Client: The target is a y4mF family transcriptional regulator from unclassified Variovorax.

Target sequence: MGRMNVNDAAAQARESEEFEASLLQDPEVRFGFDNYEMLKQIGAFLREMRKEGALSQEGLEAASGIGQAEISRLETGEMERGPSLLTLVRLAHAAGKRLVLGLEDLEGQTSEPRRVISL

Starting minibinder: SVVEAMVEKYFGKRAFALGVVLMLLRNLPEMPEEADREKALELAERFKKLNENSSPEETRQFFVELFALAYKAYLQQKAAEAAEEAENN

The predicted pose of the binder on its target:
Amino acid sequence: MGRMNVNDAAAQARESEEFEASLLQDPEVRFGFDNYEMLKQIGAFLREMRKEGALSQEGLEAASGIGQAEISRLETGEMERGPSLLTLVRLAHAAGKRLVLGLEDLEGQTSEPRRVISL
Amino acid sequence: SVVEAMVEKYFGKRAFALGVVLMLLRNLPEMPEEADREKALELAERFKKLNENSSPEETRQFFVELFALAYKAYLQQKAAEAAEEAENN
């Protein structure tokens, strides 16, 4: 084969992408994907925060009171549910940071942010 | 394979896996084979028991079987669409 495909690897990659796309049309899968992406982004954010402070995961545990195993899972995004807001605040304070929470329209409207608070 | 690629990408991503499980459960009436419906129910029960203490081997097997079932359903739908298009042309 070569049947009509240019390359077997390219054809498999296209099929994998088409299958994934079909799954994401389902509302329950889409909801899980959106949460997975958010948790992955939160994890990367927390890892960078910890590294900026030159902290090990154990060091962050000592400063925050949050278990090292939980910190590890948060940083990798390997959780069914995200961290509580208070957990994020405790981690940020331990790293010398203050979280800010604000709102904006989902449609990307350029209106001013609303209800900005510092945590 | 396609299944292996999906497992590699989504291994351990429980929020995504939950979505796929819920999709399969909602679509039980559309599965033509009883064995596939039974597998979907089995996977849902196994998902409820999986946790951070489950072995990597048990977790991987769950994802392999989950995506294999979902991929089978996808291929059945794709084949049905191709047959309909060929008939209309």

Every structure and binding outcome discussed here is computed, not measured.

What does Lys13Ile + Leu75Asp do in the binder?

Consultant: Predicted affinity is about the same, so the parent sequence stays. In the loop, Ile13 rests against target Tyr36 as lysine does, suggesting that this contact needs no positive charge. In helix 4, Asp75 replaces a glancing contact with a like charge near target Glu15, and binder Lys78 loses its salt bridge to target Glu18, at no evident net cost.

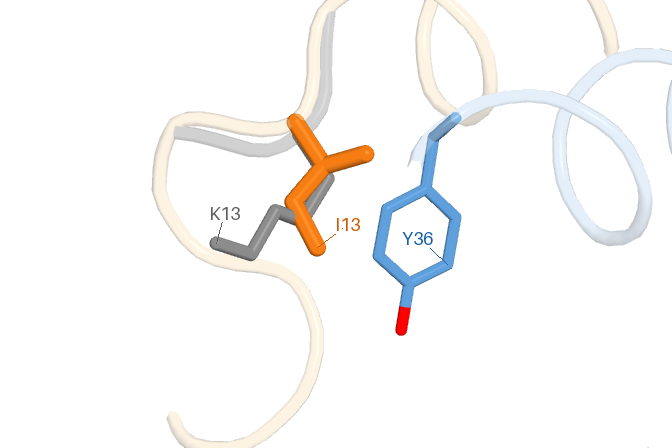
Lys13Ile beside target Tyr36, with the old binder laid onto the new pose, the old side chain gray, the new one orange and the target blue. These views use one predicted model apiece and draw its polar contacts as dashes; some don't hold up in repeat predictions, and the text doesn't count them.

Client: What about Arg14Lys + Arg26Gln?

Consultant: The pair is predicted to be tolerated, without a gain, and is not kept. Both helix 2 arginines give up salt bridges, to target Glu80 and Asp26 respectively. Lys14 instead lies against target Met79 and Glu80, while Gln26 hydrogen-bonds to target Glu28, which may compensate.

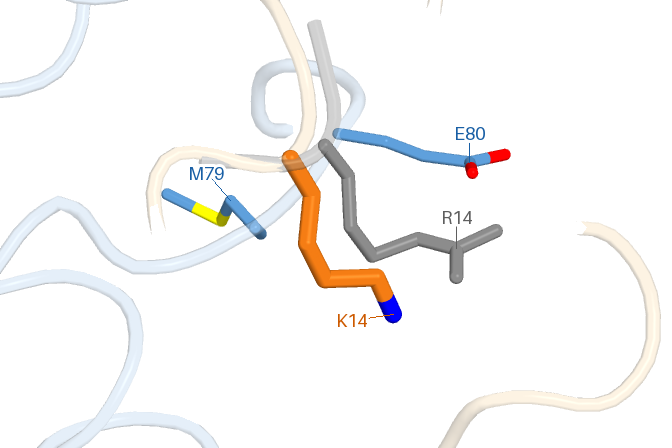
Arg14Lys with target Met79 and Glu80.

Client: And Ser1Phe + Phe67Asn?

Consultant: Predicted affinity is far lower, so the parent sequence stands. At the binder's tip, Phe1 makes fuller contact with target Gln12 than serine does. In helix 4, Phe67 grazes target Phe19 and Leu23, and Asn67 only Phe19. These small differences don't explain the drop. A polar residue at 67 might disturb the binder's own packing, but neither change is tested alone.

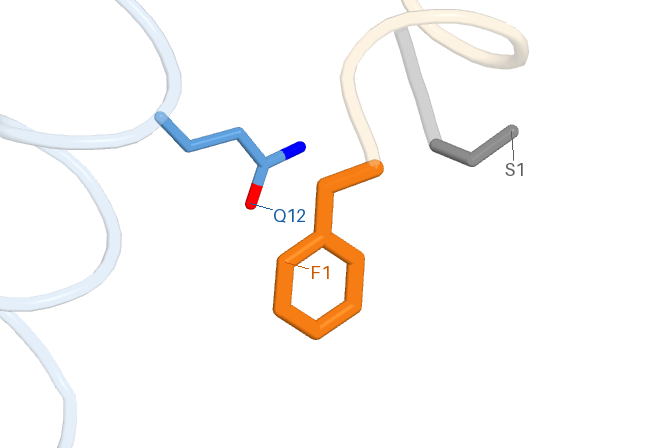
Ser1Phe with target Gln12.

Client: How does Ser1Ala + Leu22Gln fare?

Consultant: Predicted binding is essentially unchanged, and neither change carries forward. Ala1 makes a backbone hydrogen bond to target Gln12. In helix 2, Gln22 keeps leucine's contact with target Glu28, and its amide hydrogen-bonds to target Glu80. Against these gains, binder Lys78 loses its bridge to target Glu18.

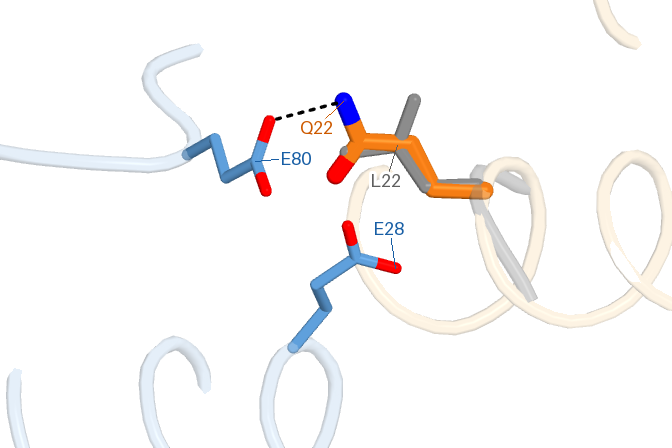
Leu22Gln with target Glu28 and Glu80, the old binder laid onto the new pose.

Client: The next step is Phe16Met + Ala70Glu.

Consultant: That is predicted to weaken binding and is dropped. Phe16 in helix 2 sits against target Val29 and Phe33, whereas methionine holds only Val29. In helix 4, Glu70 keeps alanine's contact with target Phe19 and reaches target Leu23, which binder Met23 lets go. Losing an aromatic ring or pushing a charge into this hydrophobic patch could each be responsible.

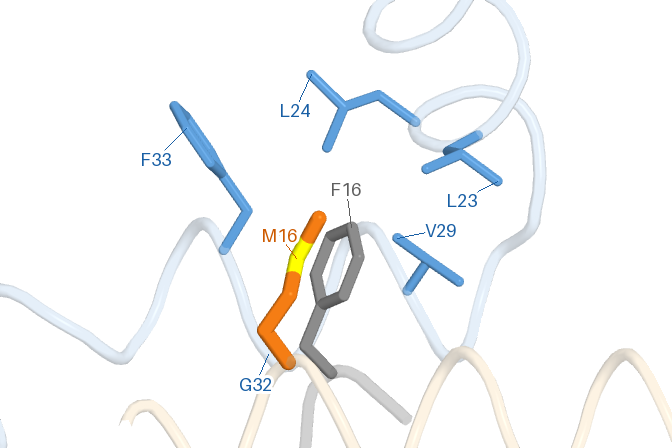
Phe16Met with target Leu23, Val29 and Phe33.

Client: What happens with Arg14Gly + Gly19Ile?

Consultant: Predicted affinity decreases sharply, and the parent sequence remains. There, Arg14 bridges to target Glu80, and Gly19 just brushes target Glu28 and Val29. The variant cannot be placed reliably, so its contacts are unknown. Isoleucine may be too bulky where helix 2 approaches the target, and glycine at 14 may loosen that helix.

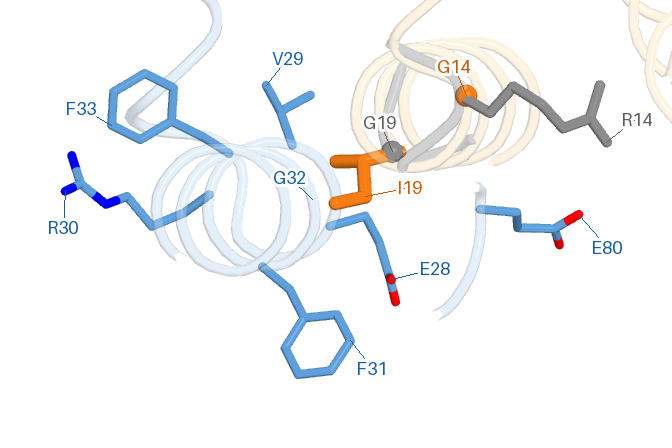
Arg14Gly + Gly19Ile laid onto the parent's pose, with target Glu28 through Phe33 and Glu80.

Client: And Phe16Met + Leu22His?

Consultant: Predicted affinity holds level, so nothing is adopted. Met16 only skims target Leu23, Gly32 and Phe33, but His22 adds a hydrogen bond to target Glu28, and binder Arg26 gains a salt bridge to it. Either these offset the lost ring, or Ala70Glu is the more costly change in the earlier pairing.

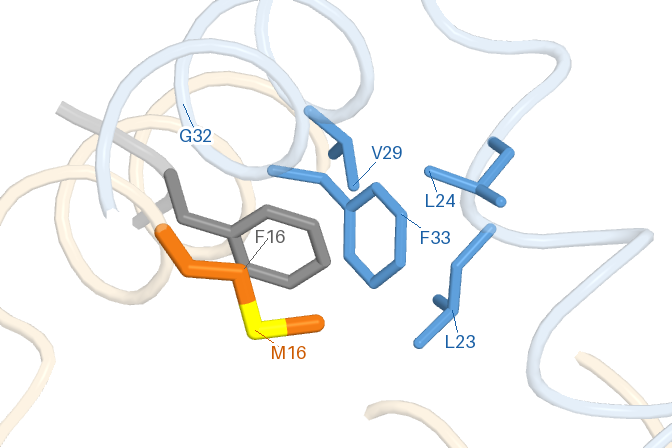
Phe16Met with target Leu23, Val29, Gly32 and Phe33.

Client: What does Arg14Tyr + Phe47His give?

Consultant: No real difference in predicted binding, and the parent sequence stays. Tyr14 leans on target Glu80 in place of the salt bridge, so that charge pair looks dispensable. In helix 3, His47 loses phenylalanine's faint contact with the same glutamate.

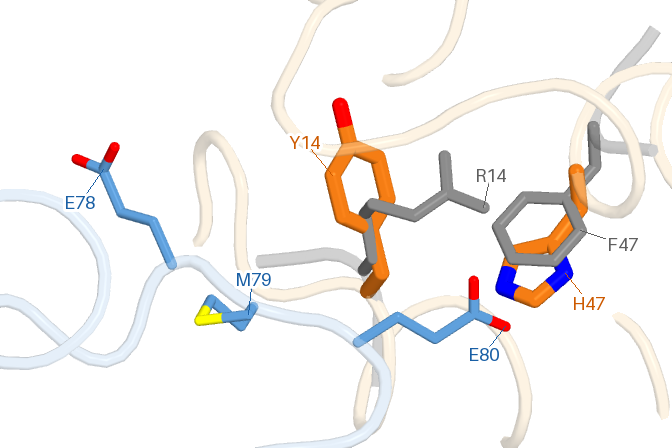
Arg14Tyr + Phe47His with target Glu78, Met79 and Glu80.

Client: How about Tyr10Lys + Tyr71Lys?

Consultant: This step is predicted to be severely damaging and is discarded. Tyr10 in helix 1 hydrogen-bonds to target Glu20 and lies against Phe33, while Tyr71 in helix 4 covers target Glu15 and Phe19. With the lysines, no dependable binding arrangement emerges. Opposite charge apparently cannot replace the rings' packing, though their separate shares are unknown.

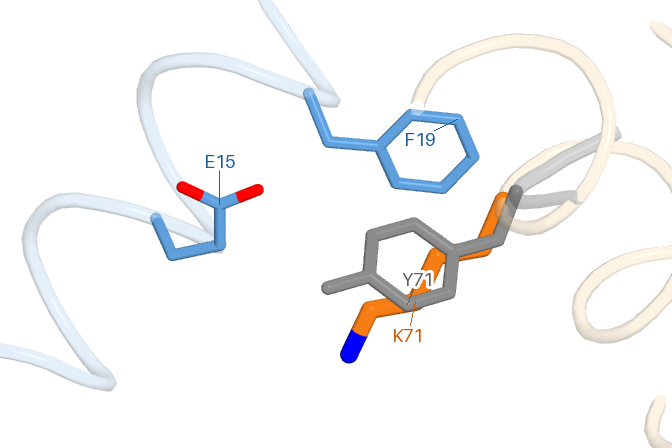
Tyr71Lys laid onto the parent's pose, with target Glu15 and Phe19.

Client: Next is Ala15Glu + Leu22Lys.

Consultant: Predicted affinity is much as before, and the pair is not retained. Ala15 in helix 2 touches target Gly32; glutamate also reaches target Tyr36 and hydrogen-bonds to Asn35. Lys22 adds a salt bridge with target Glu28. However, target Glu80 loses its bridge to binder Arg14 and has binder Glu52 nearby, which may cancel the gains.

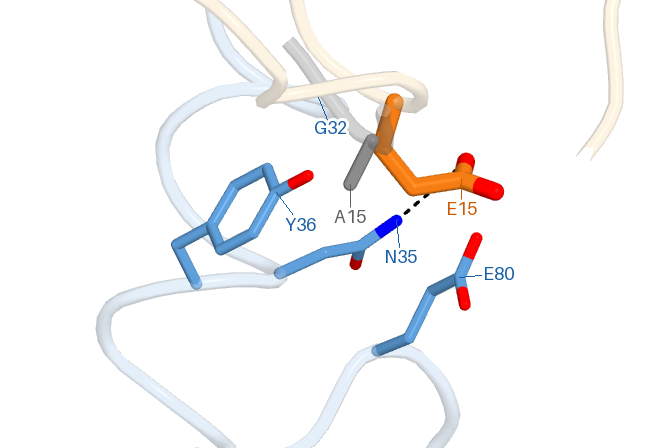
Ala15Glu with target Gly32, Asn35, Tyr36 and Glu80.

Client: And Ala5Leu + Gly19Phe?

Consultant: It is predicted to weaken binding greatly, so the parent sequence stands. Ala5 in helix 1 only grazes target Ser16, as Gly19 does target Glu28 and Val29, and the variant has no trustworthy placement. Both steps that enlarge position 19 end this way, suggesting there is little room, although each includes another change.

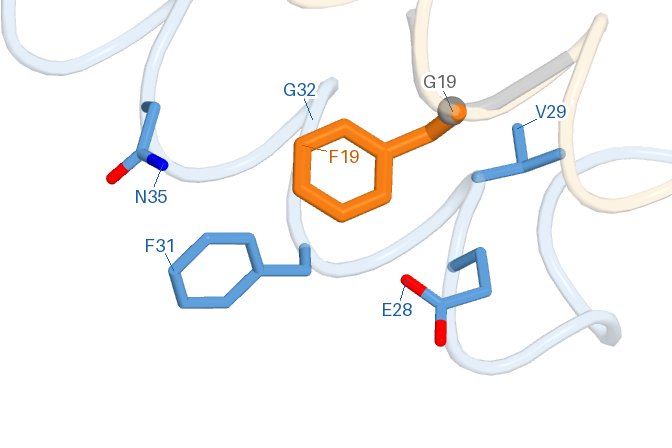
Gly19Phe laid onto the parent's pose, with target Glu28, Val29, Phe31, Gly32 and Asn35.

Client: What about Ala15Gln + Ala86Glu?

Consultant: The changes are predicted to be tolerated but bring no benefit, and are left behind. Gln15 extends alanine's contact with target Gly32 to Asn35. Position 86 in helix 4 has no lasting target contact in either form.

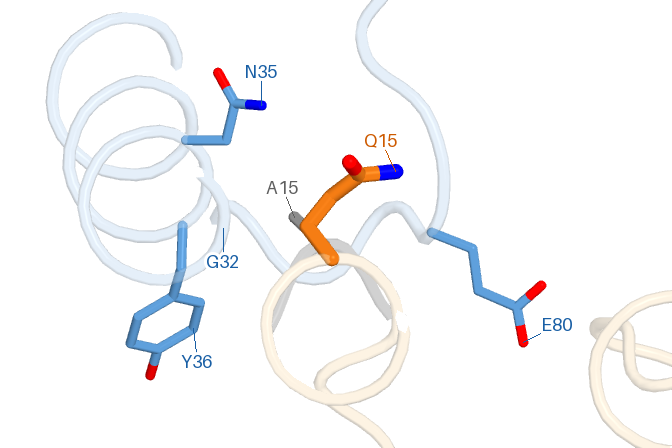
Ala15Gln with target Gly32, Asn35, Tyr36 and Glu80.

Client: How does Lys13Ala + Phe63Trp fare?

Consultant: Predicted affinity is higher, and this becomes the parent sequence. Ala13 still meets target Tyr36. Binder Ser1 gains a backbone hydrogen bond to target Gln12, and binder Ala15 shifts from target Gly32 to Asn35. Position 63 in helix 4 has no steady hold on the target before or after. The contacts don't clearly explain the gain: a smaller loop residue may seat better, or tryptophan may adjust the binder's core.

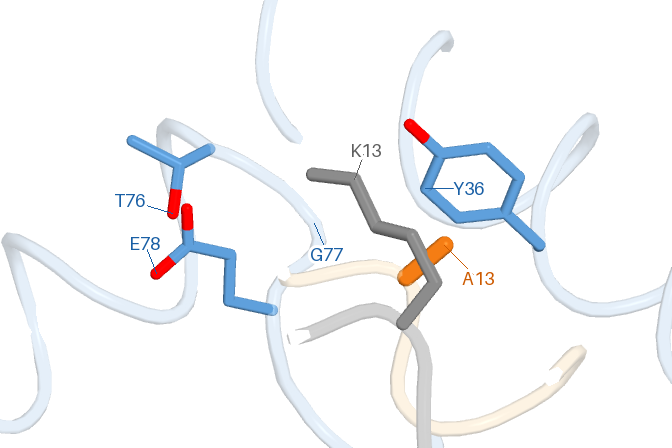
Lys13Ala with target Tyr36, Thr76, Gly77 and Glu78.

Client: From there, what does Ala13Glu + Ala70Val do?

Consultant: Predicted affinity decreases, so both alanines stay. Glu13 keeps target Tyr36 and adds a salt bridge to Lys40, while Val70 touches target Leu23 as well as Phe19. Yet binder Ser1 loses its bond to target Gln12, and binder Leu18 its contact with target Glu80. The larger side chains may nudge the binder out of position.

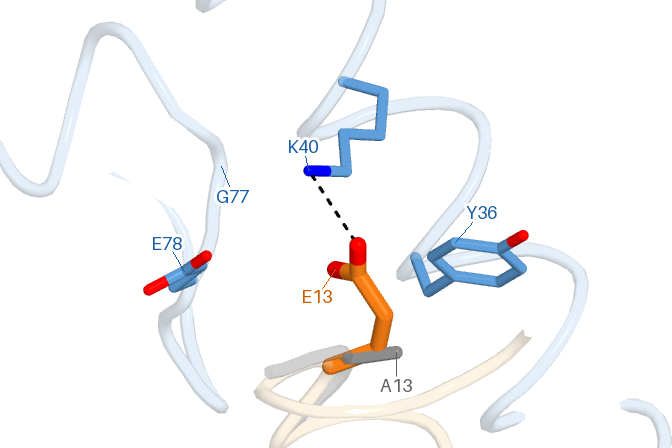
Ala13Glu with target Tyr36, Lys40, Gly77 and Glu78.

Client: And Ala13Met + Ala15Val?

Consultant: That is predicted to be damaging and is not kept. Met13 retains the contact with target Tyr36, Val15 trades target Asn35 and Tyr36 for Gly32, and binder Phe67 gains target Leu23. Since glutamate and glutamine are tolerated at 15 in the earlier parent, size alone seems an unlikely cause there. Valine's branching may suit the helix poorly, or Met13 may contribute.

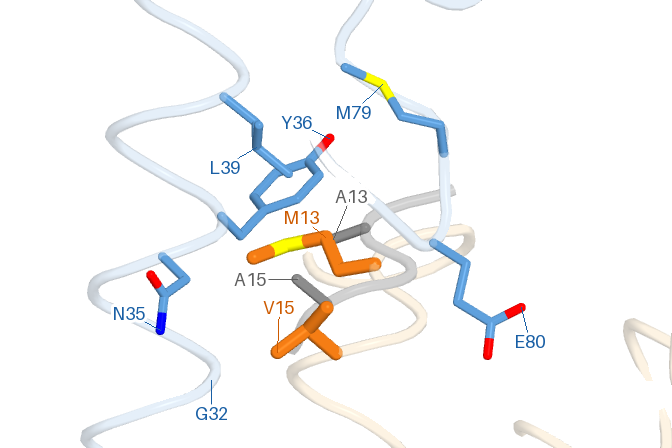
Ala13Met + Ala15Val with target Gly32, Asn35, Tyr36 and Leu39.

Client: What comes of Phe67Tyr + Tyr74His?

Consultant: Predicted binding hardly moves, leaving the parent sequence in place. Tyr67 still skims target Phe19, though no longer Leu23. In helix 4, His74 keeps tyrosine's contact with target Phe19 and turns its packing against Ser22 into a hydrogen bond. Binder Met6 loses target Glu20. Keeping rings at both positions may preserve enough of the fit.

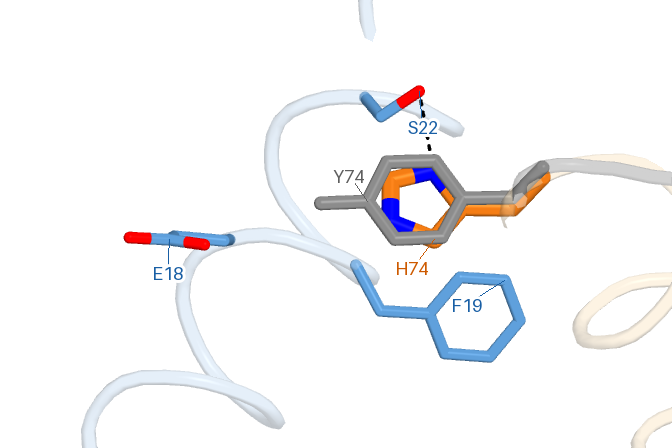
Tyr74His with target Glu18, Phe19 and Ser22.

Client: What about Leu22Lys + Asn27Arg?

Consultant: This step is predicted to strengthen binding, and both changes are kept. Lys22 lies against target Glu28 as leucine does. Asn27 in helix 2 makes no stable target contact, but the longer, positive arginine forms a salt bridge to target Asp26. That bridge is a plausible reason, given that Leu22Lys brings no gain alongside Ala15Glu, but neither change is isolated.

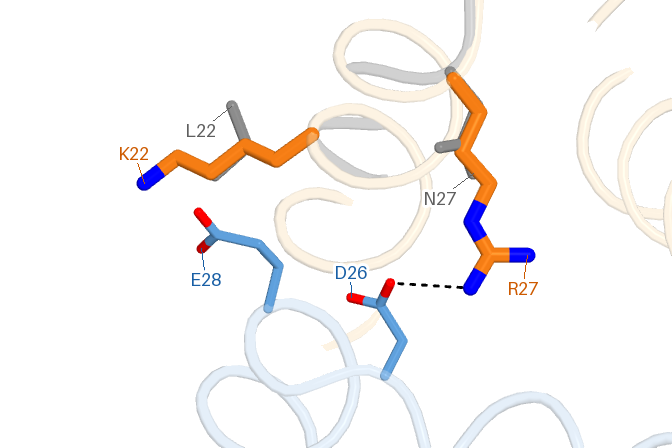
Leu22Lys + Asn27Arg with target Asp26 and Glu28.

Client: Which design is best overall?

Consultant: The one carrying Lys13Ala + Leu22Lys + Asn27Arg + Phe63Trp. Its predicted affinity is far higher than the starting design's, and its interface is modelled with confidence.

Final sequence: SVVEAMVEKYFGARAFALGVVKMLLRRLPEMPEEADREKALELAERFKKLNENSSPEETRQFWVELFALAYKAYLQQKAAEAAEEAENN

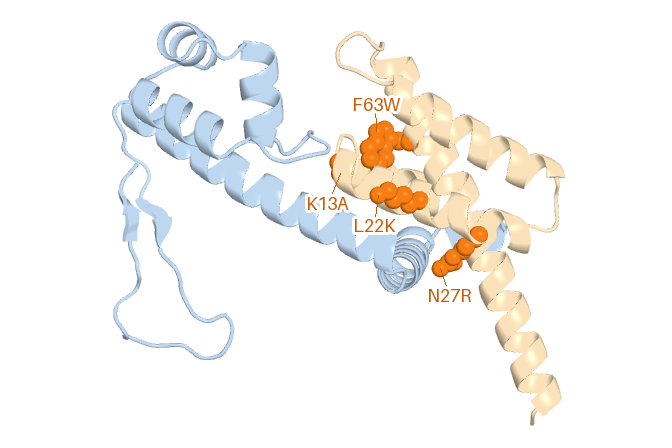
The final complex, with the target pale blue, the binder pale orange and side chains that differ from the start as orange spheres.

Client: So what does this target want from a binder?

Consultant: The predictions favor a hydrophobic center edged with positive charge. Binder Val2, Met6, Ala70, Tyr71 and Tyr74 surround target Phe19, while binder Phe16, Val20 and Met23 cover the patch formed by target Leu23, Val29 and Phe33. Tyrosine appears well suited to binder positions 10 and 71, combining ring packing with hydrogen bonds to target Glu20 and Glu15.

Around that center, binder Lys9 pairs with target Glu20, Lys78 with target Glu15 and Glu18, and Arg26 and Arg27 with target Asp26. Binder positions 14 and 22 accept varied side chains, and an extra salt bridge does not guarantee higher predicted affinity.

Within the binder, the predictions also favor glycine at 19, alanine at 70, a ring at 67, and alanine at 13 together with tryptophan at 63. They argue against bulk at 19, larger residues at 70, lysines replacing Tyr10 and Tyr71, and Met13 with Val15. Because all the changes come in pairs, each single-position preference remains an inference.